# A nanobody at the surface of an AraC-type domain

The starting design was a 123-residue nanobody (VHH) whose placement on its target could not be modelled with confidence. The target was an AraC-type arabinose-binding/dimerisation domain-containing protein from the Patescibacteria group, possibly represented here by just one domain. All structures and outcomes below were computed, and none was checked by experiment.

Target sequence: MKIDKTKHFDQDGFSGDFYVSNEDKKGFNALRVSVHGKHPRKKMIDTTRVYFVIDGEGTFTLNETKHNAKKNDLFVVEPGNEYEYEGTMNLFEFNVSPNNSFKAELL

Starting nanobody: EVQLVESGGGLVQPGGSLRLSCAASGFDDFFNAIIGWVRRAPGKGEELVARIIIFENVTYYADSVKGRFTISADISKNTAYLQMNSLRVEDTAVYYCARRPPRRRRGREKPIWGQGTLVTVSS

Modelled complex:
Amino acid sequence: MKIDKTKHFDQDGFSGDFYVSNEDKKGFNALRVSVHGKHPRKKMIDTTRVYFVIDGEGTFTLNETKHNAKKNDLFVVEPGNEYEYEGTMNLFEFNVSPNNSFKAELL
Amino acid sequence: EVQLVESGGGLVQPGGSLRLSCAASGFDDFFNAIIGWVRRAPGKGEELVARIIIFENVTYYADSVKGRFTISADISKNTAYLQMNSLRVEDTAVYYCARRPPRRRRGREKPIWGQGTLVTVSS
Repeated sequence: MKIDKTKHFDQDGFSGDFYVSNEDKKGFNALRVSVHGKHPRKKMIDTTRVYFVIDGEGTFTLNETKHNAKKNDLFVVEPGNEYEYEGTMNLFEFNVSPNNSFKAELL
Repeated sequence: EVQLVESGGGLVQPGGSLRLSCAASGFDDFFNAIIGWVRRAPGKGEELVARIIIFENVTYYADSVKGRFTISADISKNTAYLQMNSLRVEDTAVYYCARRPPRRRRGREKPIWGQGTLVTVSS
């Protein structure tokens, strides 16, 4: 199946497009993210969130550990873990949520 | 012209439950909205009770309501909800639904408020 339509989102410091959205109820989503600032700190509740750095640079803080982020890096945030990021970069984001809840908590 | 209409308020005994609704109408980008519930008790200021970032289903709760209140949204109906359980007398207030602009737009657009719905928790 090829995805030809996307659903755009636009927030402070980051924006992007869902190729597969939460409302599609597939047990996962898939989106492209353009980062021009700071993404707020969140805790994953029942969703595994994966980020792949397409290009650009920034930082990901996973729990208490800060990591530099560059092209081809991959970051995984499993349920119970916290993260935040910032930079000027493009990401692919993939979330696995078999019950379609996609729950995360803003901290 | 965007309008928010709250409903579901009323009189309830302590320990009871209510479900508030916030229906958005008019031209609005509900998917990118940040919807909050704010309450005001007589003689008191505003308290942000709960907030939801619609596009990702990410929530915030005030400590005073954590574990008792649940915010949710139905994008297909352009409606946000506040499920209030284990209600206490101190939860008595007028509850307002508010649509807040994204941070980068906040200085250029004002929040949109509903007219409020009264919740009274009393024996």

Residues are numbered sequentially along each chain, without an antibody numbering scheme. Each step made one change to the parent sequence, meaning the best design up to that point, and only an improvement replaced that parent.

## The CDR2 and CDR3 loops

The first step, V58F, replaced a small branched side chain in the binder's CDR2 with an aromatic ring. Without a reliable pose, Val58 had no assignable partners. The variant was predicted to bind more weakly than the parent sequence. Its placement was also uncertain, so contacts could not explain the loss.

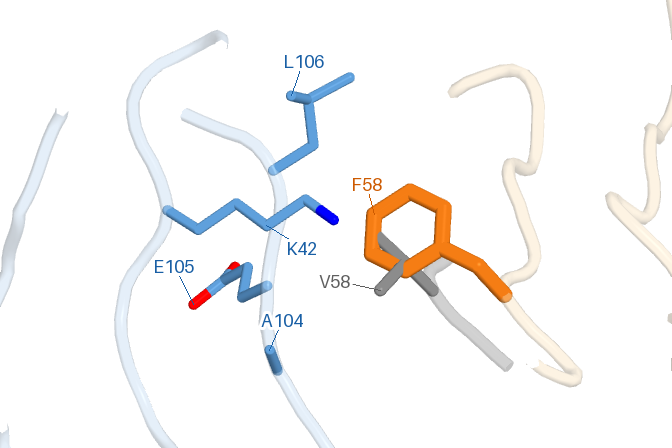
V58F is shown with the old side chain in gray, the new one in orange, and target residues Lys42, Ala104, Glu105 and Leu106 in blue. Each close-up shows one of several predicted models, with close polar atoms joined by dashes; the text counts only contacts that most of the models share.

R103P put a rigid proline into CDR3 in place of Arg103, whose contacts were likewise unknown. The change made essentially no difference to predicted complex formation. The pose stayed unresolved, and arginine was retained.

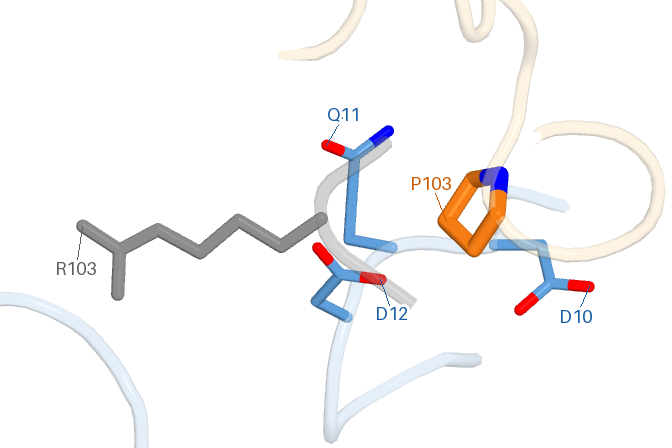
R103P is shown with target Asp10, Gln11 and Asp12, the old binder overlaid on the new pose.

F55R exchanged Phe55 in CDR2, also without defined partners, for a flexible, positively charged arginine. In this mutant, modelled target binding was diminished. No dependable pose emerged to show why.

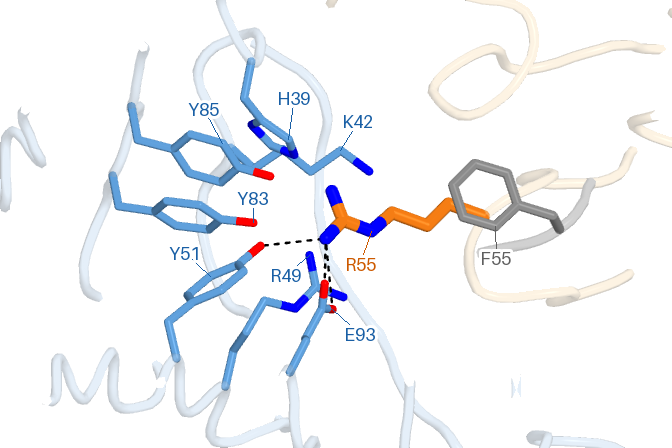
F55R is shown among target residues including His39, Lys42, Arg49 and Glu93.

Next door, E56W swapped the acidic Glu56, as yet unplaced on the target, for a bulky tryptophan. Introduced into this binder, it was a setback for predicted binding. The complex remained uncertain, leaving open whether lost charge or added bulk mattered.

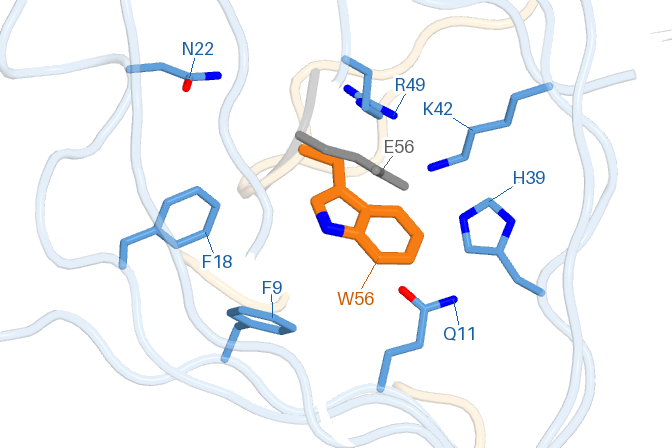
E56W is shown with target residues including Phe18, Asn22, Lys42 and Arg49.

F55Y added a hydroxyl group to the ring of Phe55, which still had no assignable contacts. The computed binding outcome, set against the parent sequence, was a gain, and the change was carried forward. The nanobody now took a defined position, with Tyr55 nestled against the target's Phe9, Gln11, Phe14 and Phe18. Tyrosine probably suited this largely aromatic patch because it offered both a ring for packing and a polar tip for hydrogen bonding.

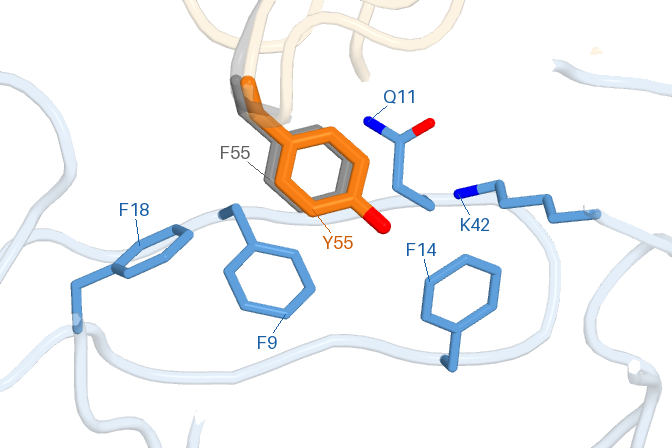
F55Y is shown with target Phe9, Gln11, Phe14, Phe18 and Lys42.

R51Q removed the charge from Arg51, a CDR2 residue that only grazed the target's Leu106. The variant was expected to bind more weakly than the new parent sequence, and it could no longer be placed reliably. So faint a contact hardly explained the result, although the arginine may have supported the binder's own loops.

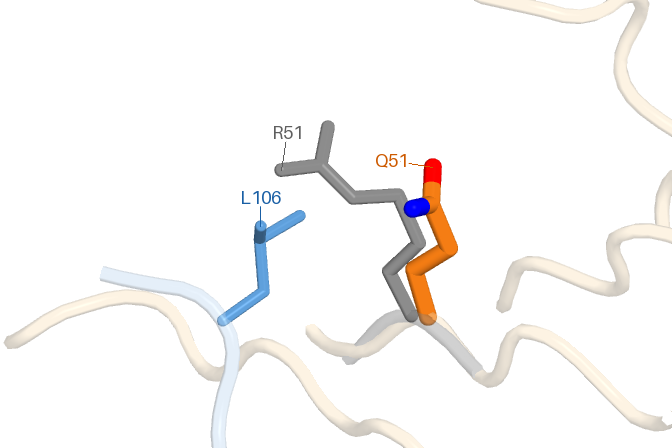
R51Q is shown beside target Leu106.

V58K put a long, positive side chain where Val58 had rested against the target's Lys42, Ala104, Glu105 and Leu106. The consequence for predicted complex formation was a large loss, and the pose became uncertain. Together with V58F, this suggested limited room at the site, with repulsion from target Lys42 perhaps adding to the cost.

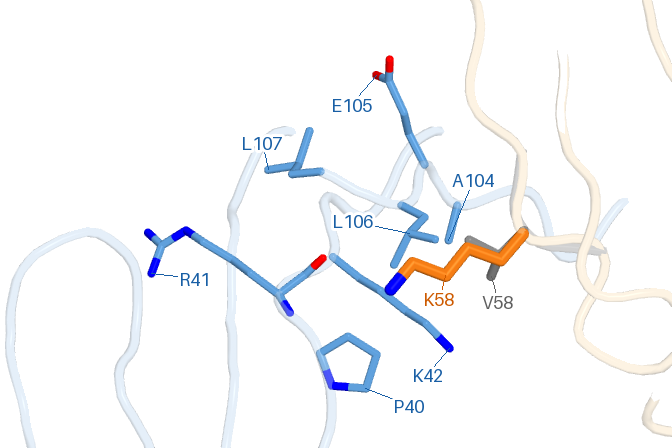
V58K is overlaid on the earlier pose, near target residues including Arg41, Lys42, Ala104 and Leu106.

In CDR3, R106V replaced Arg106, which just brushed the target's Asp12. Modelled target binding was preserved in this mutant, so the parent sequence stood. Val106 made no persistent target contact, and elsewhere the binder's Glu56 no longer lay close to the like-charged target Glu93. Position 106 appeared to be peripheral, a reminder that nearby opposite charges need not contribute much.

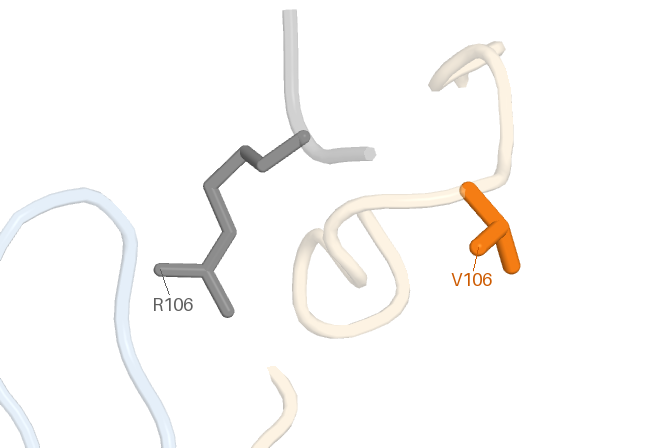
R106V is shown with the old binder overlaid on the new pose and no target residue near enough to draw.

## The patch around the target's Phe9 and Phe18

Y55M offered a flexible, hydrophobic methionine where Tyr55 had lain against the target's Phe9, Gln11, Phe14 and Phe18. In this binder it was a setback for predicted binding, and no trustworthy pose remained. Hydrophobic character alone apparently could not substitute for a flat ring with a polar tip.

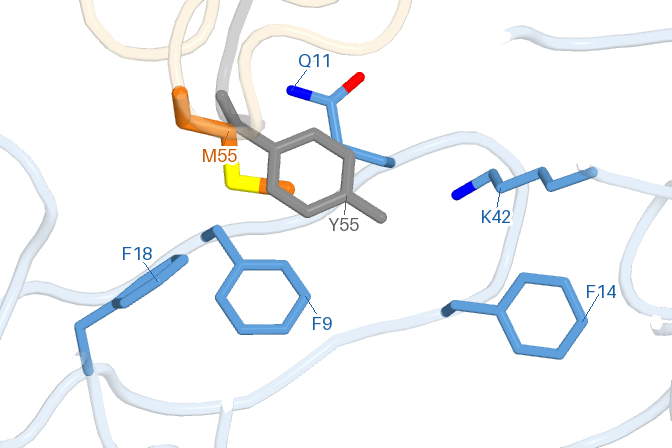
Y55M is shown with target Phe9, Gln11, Phe14, Phe18 and Lys42.

In CDR1, F31Q substituted a polar amide for Phe31, whose ring sat against the target's Lys7, Phe9 and Phe18. Compared with the parent sequence, the computed binding outcome was a large loss, and the placement became unreliable. Phe31 had shared two target phenylalanines with the binder's Tyr55, so its removal probably broke up an aromatic cluster spanning the interface.

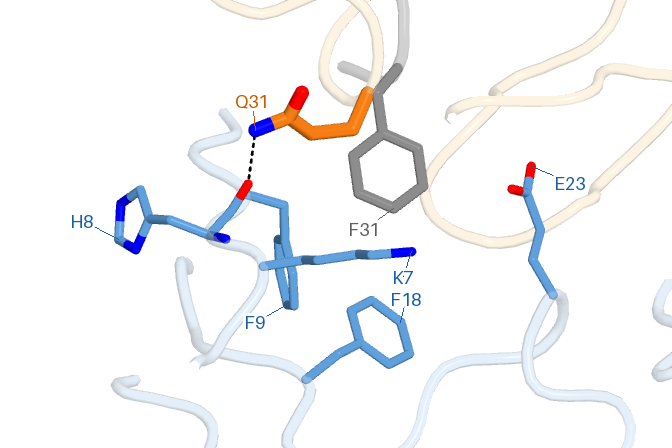
F31Q is shown with target Lys7, His8, Phe9, Phe18 and Glu23.

Y55A cut Tyr55 back to a methyl group, removing the ring that met the target's three phenylalanines and Gln11. The variant was predicted to bind more weakly than the parent sequence and had no well-defined pose. Phenylalanine, arginine, methionine and alanine had now all ranked below tyrosine, suggesting that both ring and hydroxyl mattered.

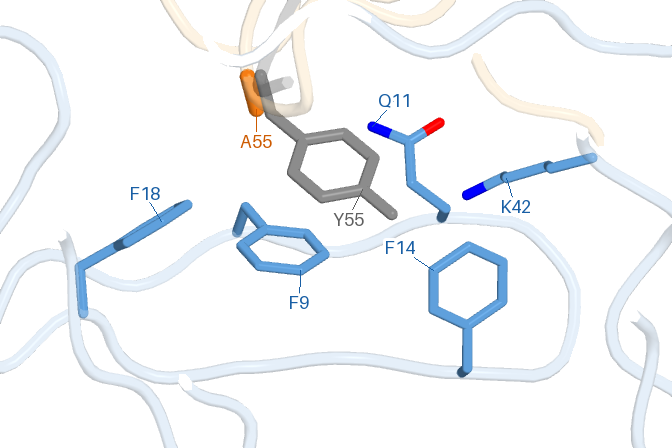
Y55A is shown with target Phe9, Gln11, Phe14, Phe18 and Lys42.

## CDR2 beside the target's Lys42

V58A trimmed Val58, which touched the target's Lys42, Ala104, Glu105 and Leu106. The consequence for modelled complex formation was a gain, and V58A joined F55Y in the parent sequence. Ala58 touched only target Lys42. Elsewhere, the binder's Asn32 lost a backbone hydrogen bond to target Gln11, while its Glu56 was no longer close to target Glu93. A smaller side chain may have let the loop settle more comfortably despite touching less. Relief of charge repulsion was a less convincing explanation, since it had also accompanied the neutral R106V.

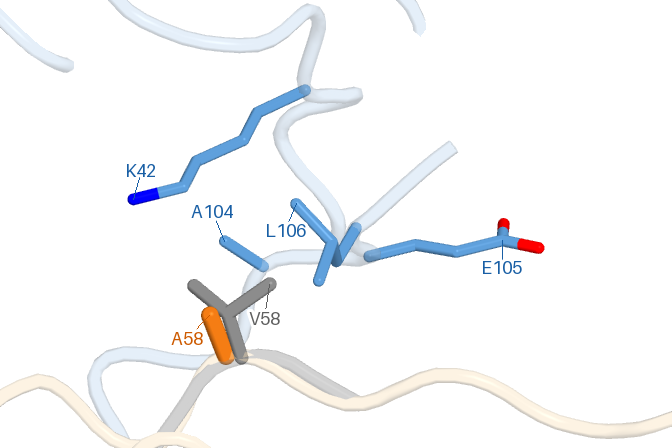
V58A is shown with target Lys42, Ala104, Glu105 and Leu106.

A58G removed the methyl group with which Ala58 leaned on the target's Lys42. Predicted target binding was diminished in this mutant. Gly58 only skimmed target Ala104, and the binder's Arg103 lost its packing against target Asp10 and Gln11. Glycine probably left a small gap or made the loop too flexible.

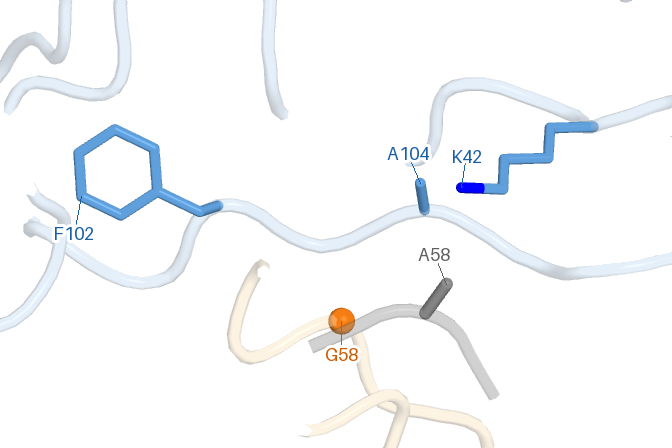
A58G is shown with target Lys42, Phe102 and Ala104.

E56D shortened Glu56, which by now formed salt bridges with the target's Lys42 and Arg49, while keeping its charge. Introduced into this binder, it improved predicted binding and was kept. Asp56 bridged to Lys42 alone, and the binder's Asn32 regained its backbone hydrogen bond to target Gln11. The shorter acid may have fitted the spacing better, with less flexibility to give up on binding.

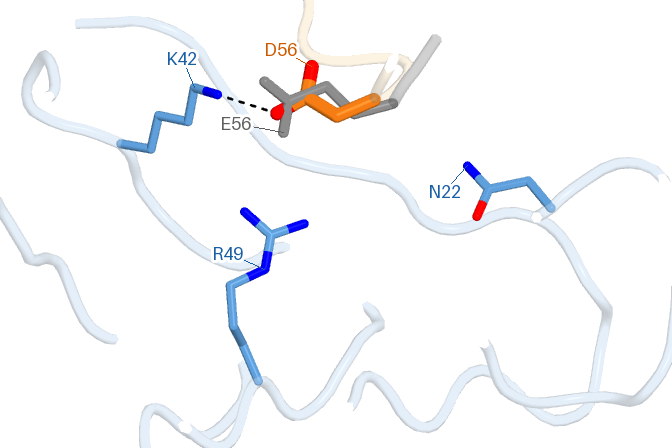
E56D is shown with target Asn22, Lys42 and Arg49.

D56H replaced that aspartate, the salt-bridge partner of target Lys42, with a mostly neutral ring. Relative to the parent sequence, the computed binding outcome was a loss. His56 hydrogen-bonded to the target's Lys42 and Glu93 and lay against its Arg49, while the binder's Asn57 gained a backbone-to-backbone hydrogen bond with target Ala104. These additions apparently did not compensate for losing a negative charge beside two basic residues, a reading that also fitted E56W.

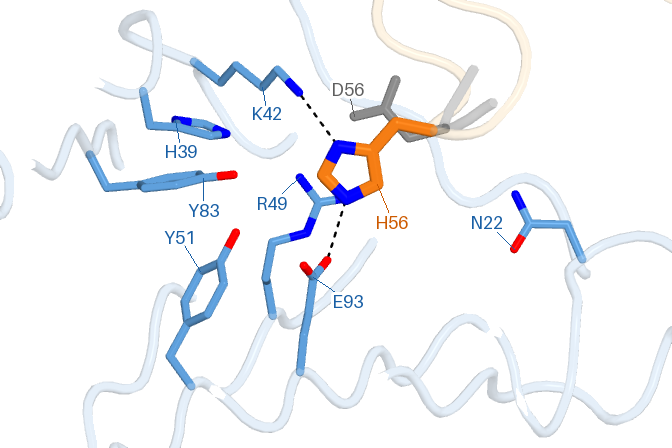
D56H is shown among target residues including His39, Lys42, Arg49 and Glu93.

A58G was then tried in the Asp56 background, where Ala58 contacted both Lys42 and Ala104 of the target. The variant was expected to bind more weakly than the parent sequence. Gly58 again made only a glancing contact with Ala104, supporting the idea that a methyl group was about the size this site could use.

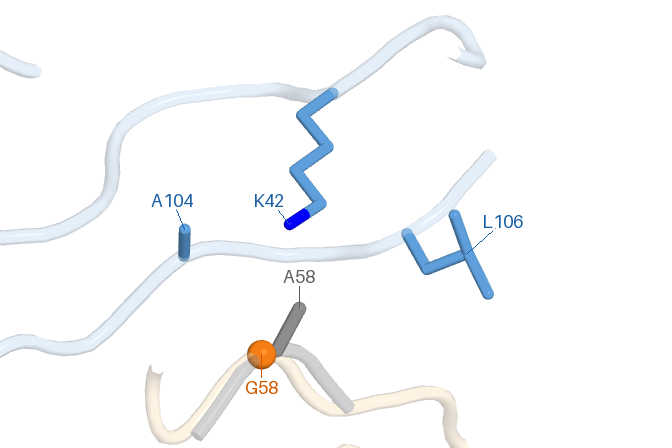
A58G is shown with target Lys42, Ala104 and Leu106.

## The CDR3 and CDR1 side of the interface

P102G exchanged the constrained Pro102 in CDR3, which had no lasting target contact, for flexible glycine. The effect on predicted complex formation was a gain, and the change entered the parent sequence. Gly102 formed a backbone-to-backbone hydrogen bond with the target's Asp12. The binder's Arg104 added a backbone hydrogen bond and a salt bridge to the same aspartate, while its Arg103 stopped packing there. Binder Asp56 also gained a salt bridge with target Arg49. Proline lacks a backbone amide hydrogen, so glycine probably supplied both a donor and the freedom for the loop to reach Asp12.

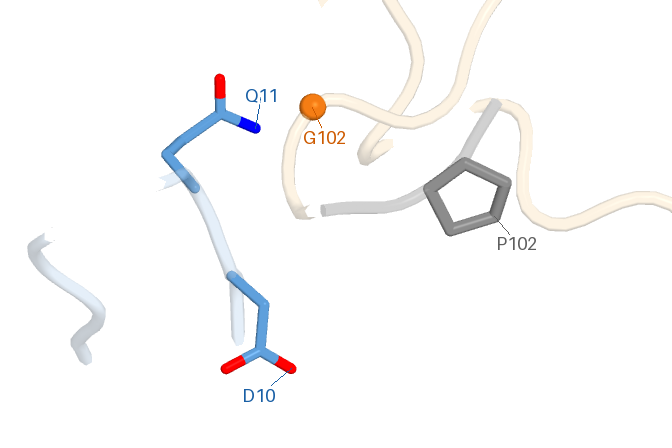
P102G is shown with target Asp10 and Gln11, the old binder overlaid on the new pose.

N32L placed a similarly sized but nonpolar leucine in CDR1. Asn32 had packed against target Phe9, hydrogen-bonded to the backbone of target Asp10, and used its own backbone to bond with target Gln11. Modelled target binding was greatly diminished in this mutant. Leu32 still touched Phe9, but both hydrogen bonds were gone.

The effects spread along the interface. Binder Phe31 lost target Phe9 and picked up Glu23. Binder Tyr55 lost its packing against target Phe14 and a hydrogen bond it had by then formed with Lys42, while gaining a backbone bond to target Asn22. Binder Asp56 came close to the like-charged target Glu93. The asparagine's amide had probably helped hold both loops in register.

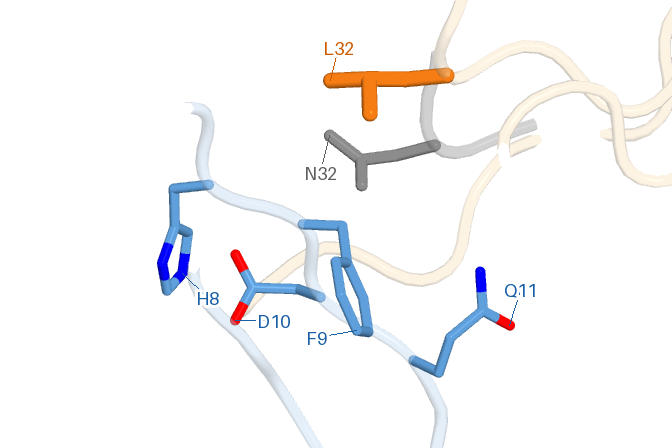
N32L is shown with target His8, Phe9, Asp10 and Gln11.

F31Q was revisited in the current parent sequence, where Phe31 still lay against the target's Lys7, Phe9 and Phe18. Introduced here, it was a severe setback for predicted binding. Gln31 scarcely reached target His8. Although binder Asn32 gained packing against target Asp10, binder Asn57 lost its hydrogen bond to the backbone of target Ser101, and framework Ile75 lost contact with target Glu23. The improvements elsewhere apparently could not replace this ring.

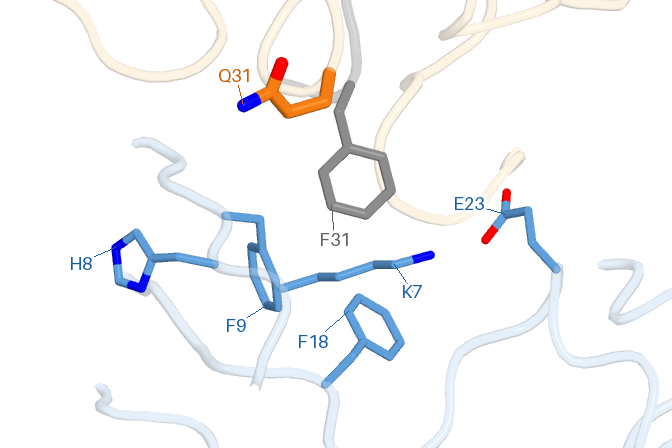
F31Q is shown in this background with target Lys7, His8, Phe9, Phe18 and Glu23.

## The whole interface

The best design overall carried F55Y, E56D, V58A and P102G. It was predicted to bind far better than the starting nanobody, and its interface was modelled with confidence.

Final nanobody: EVQLVESGGGLVQPGGSLRLSCAASGFDDFFNAIIGWVRRAPGKGEELVARIIIYDNATYYADSVKGRFTISADISKNTAYLQMNSLRVEDTAVYYCARRPGRRRRGREKPIWGQGTLVTVSS

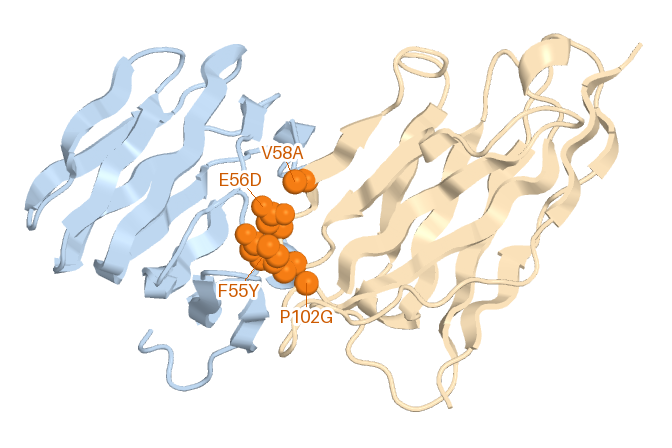
The whole final complex is shown with the target in pale blue, the binder in pale orange, and side chains that differ from the start as orange spheres.

The predictions favored an aromatic core, with the binder's Phe31 and Tyr55 sharing the target's Phe9 and Phe18, and the tyrosine also reaching Phe14 and hydrogen-bonding to Lys42. Around that core, they favored a hydrogen-bonding asparagine at binder position 32, a short acid at 56 facing target Lys42 and Arg49, and a small alanine at 58. In CDR3 they favored glycine at 102, with binder Arg103 and Arg104 pairing with target Asp10 and Asp12, respectively.

Other modelled contacts were never tested by substitution. Binder Thr59 paired its backbone with target Ala104 and Leu106, and binder Asn57 bonded to the backbone of target Ser101. The binder's Ile53 and Ile75 rested against target Leu106 and Glu23, respectively, and its framework Lys66 formed a salt bridge with target Glu105.

On the binder, the predictions argued against giving up the rings at 31 and 55, putting leucine at 32, replacing the acid at 56 with a ring, or exchanging Arg51 for glutamine. At position 58 they disfavored bulky or positive side chains, and also having no side chain at all.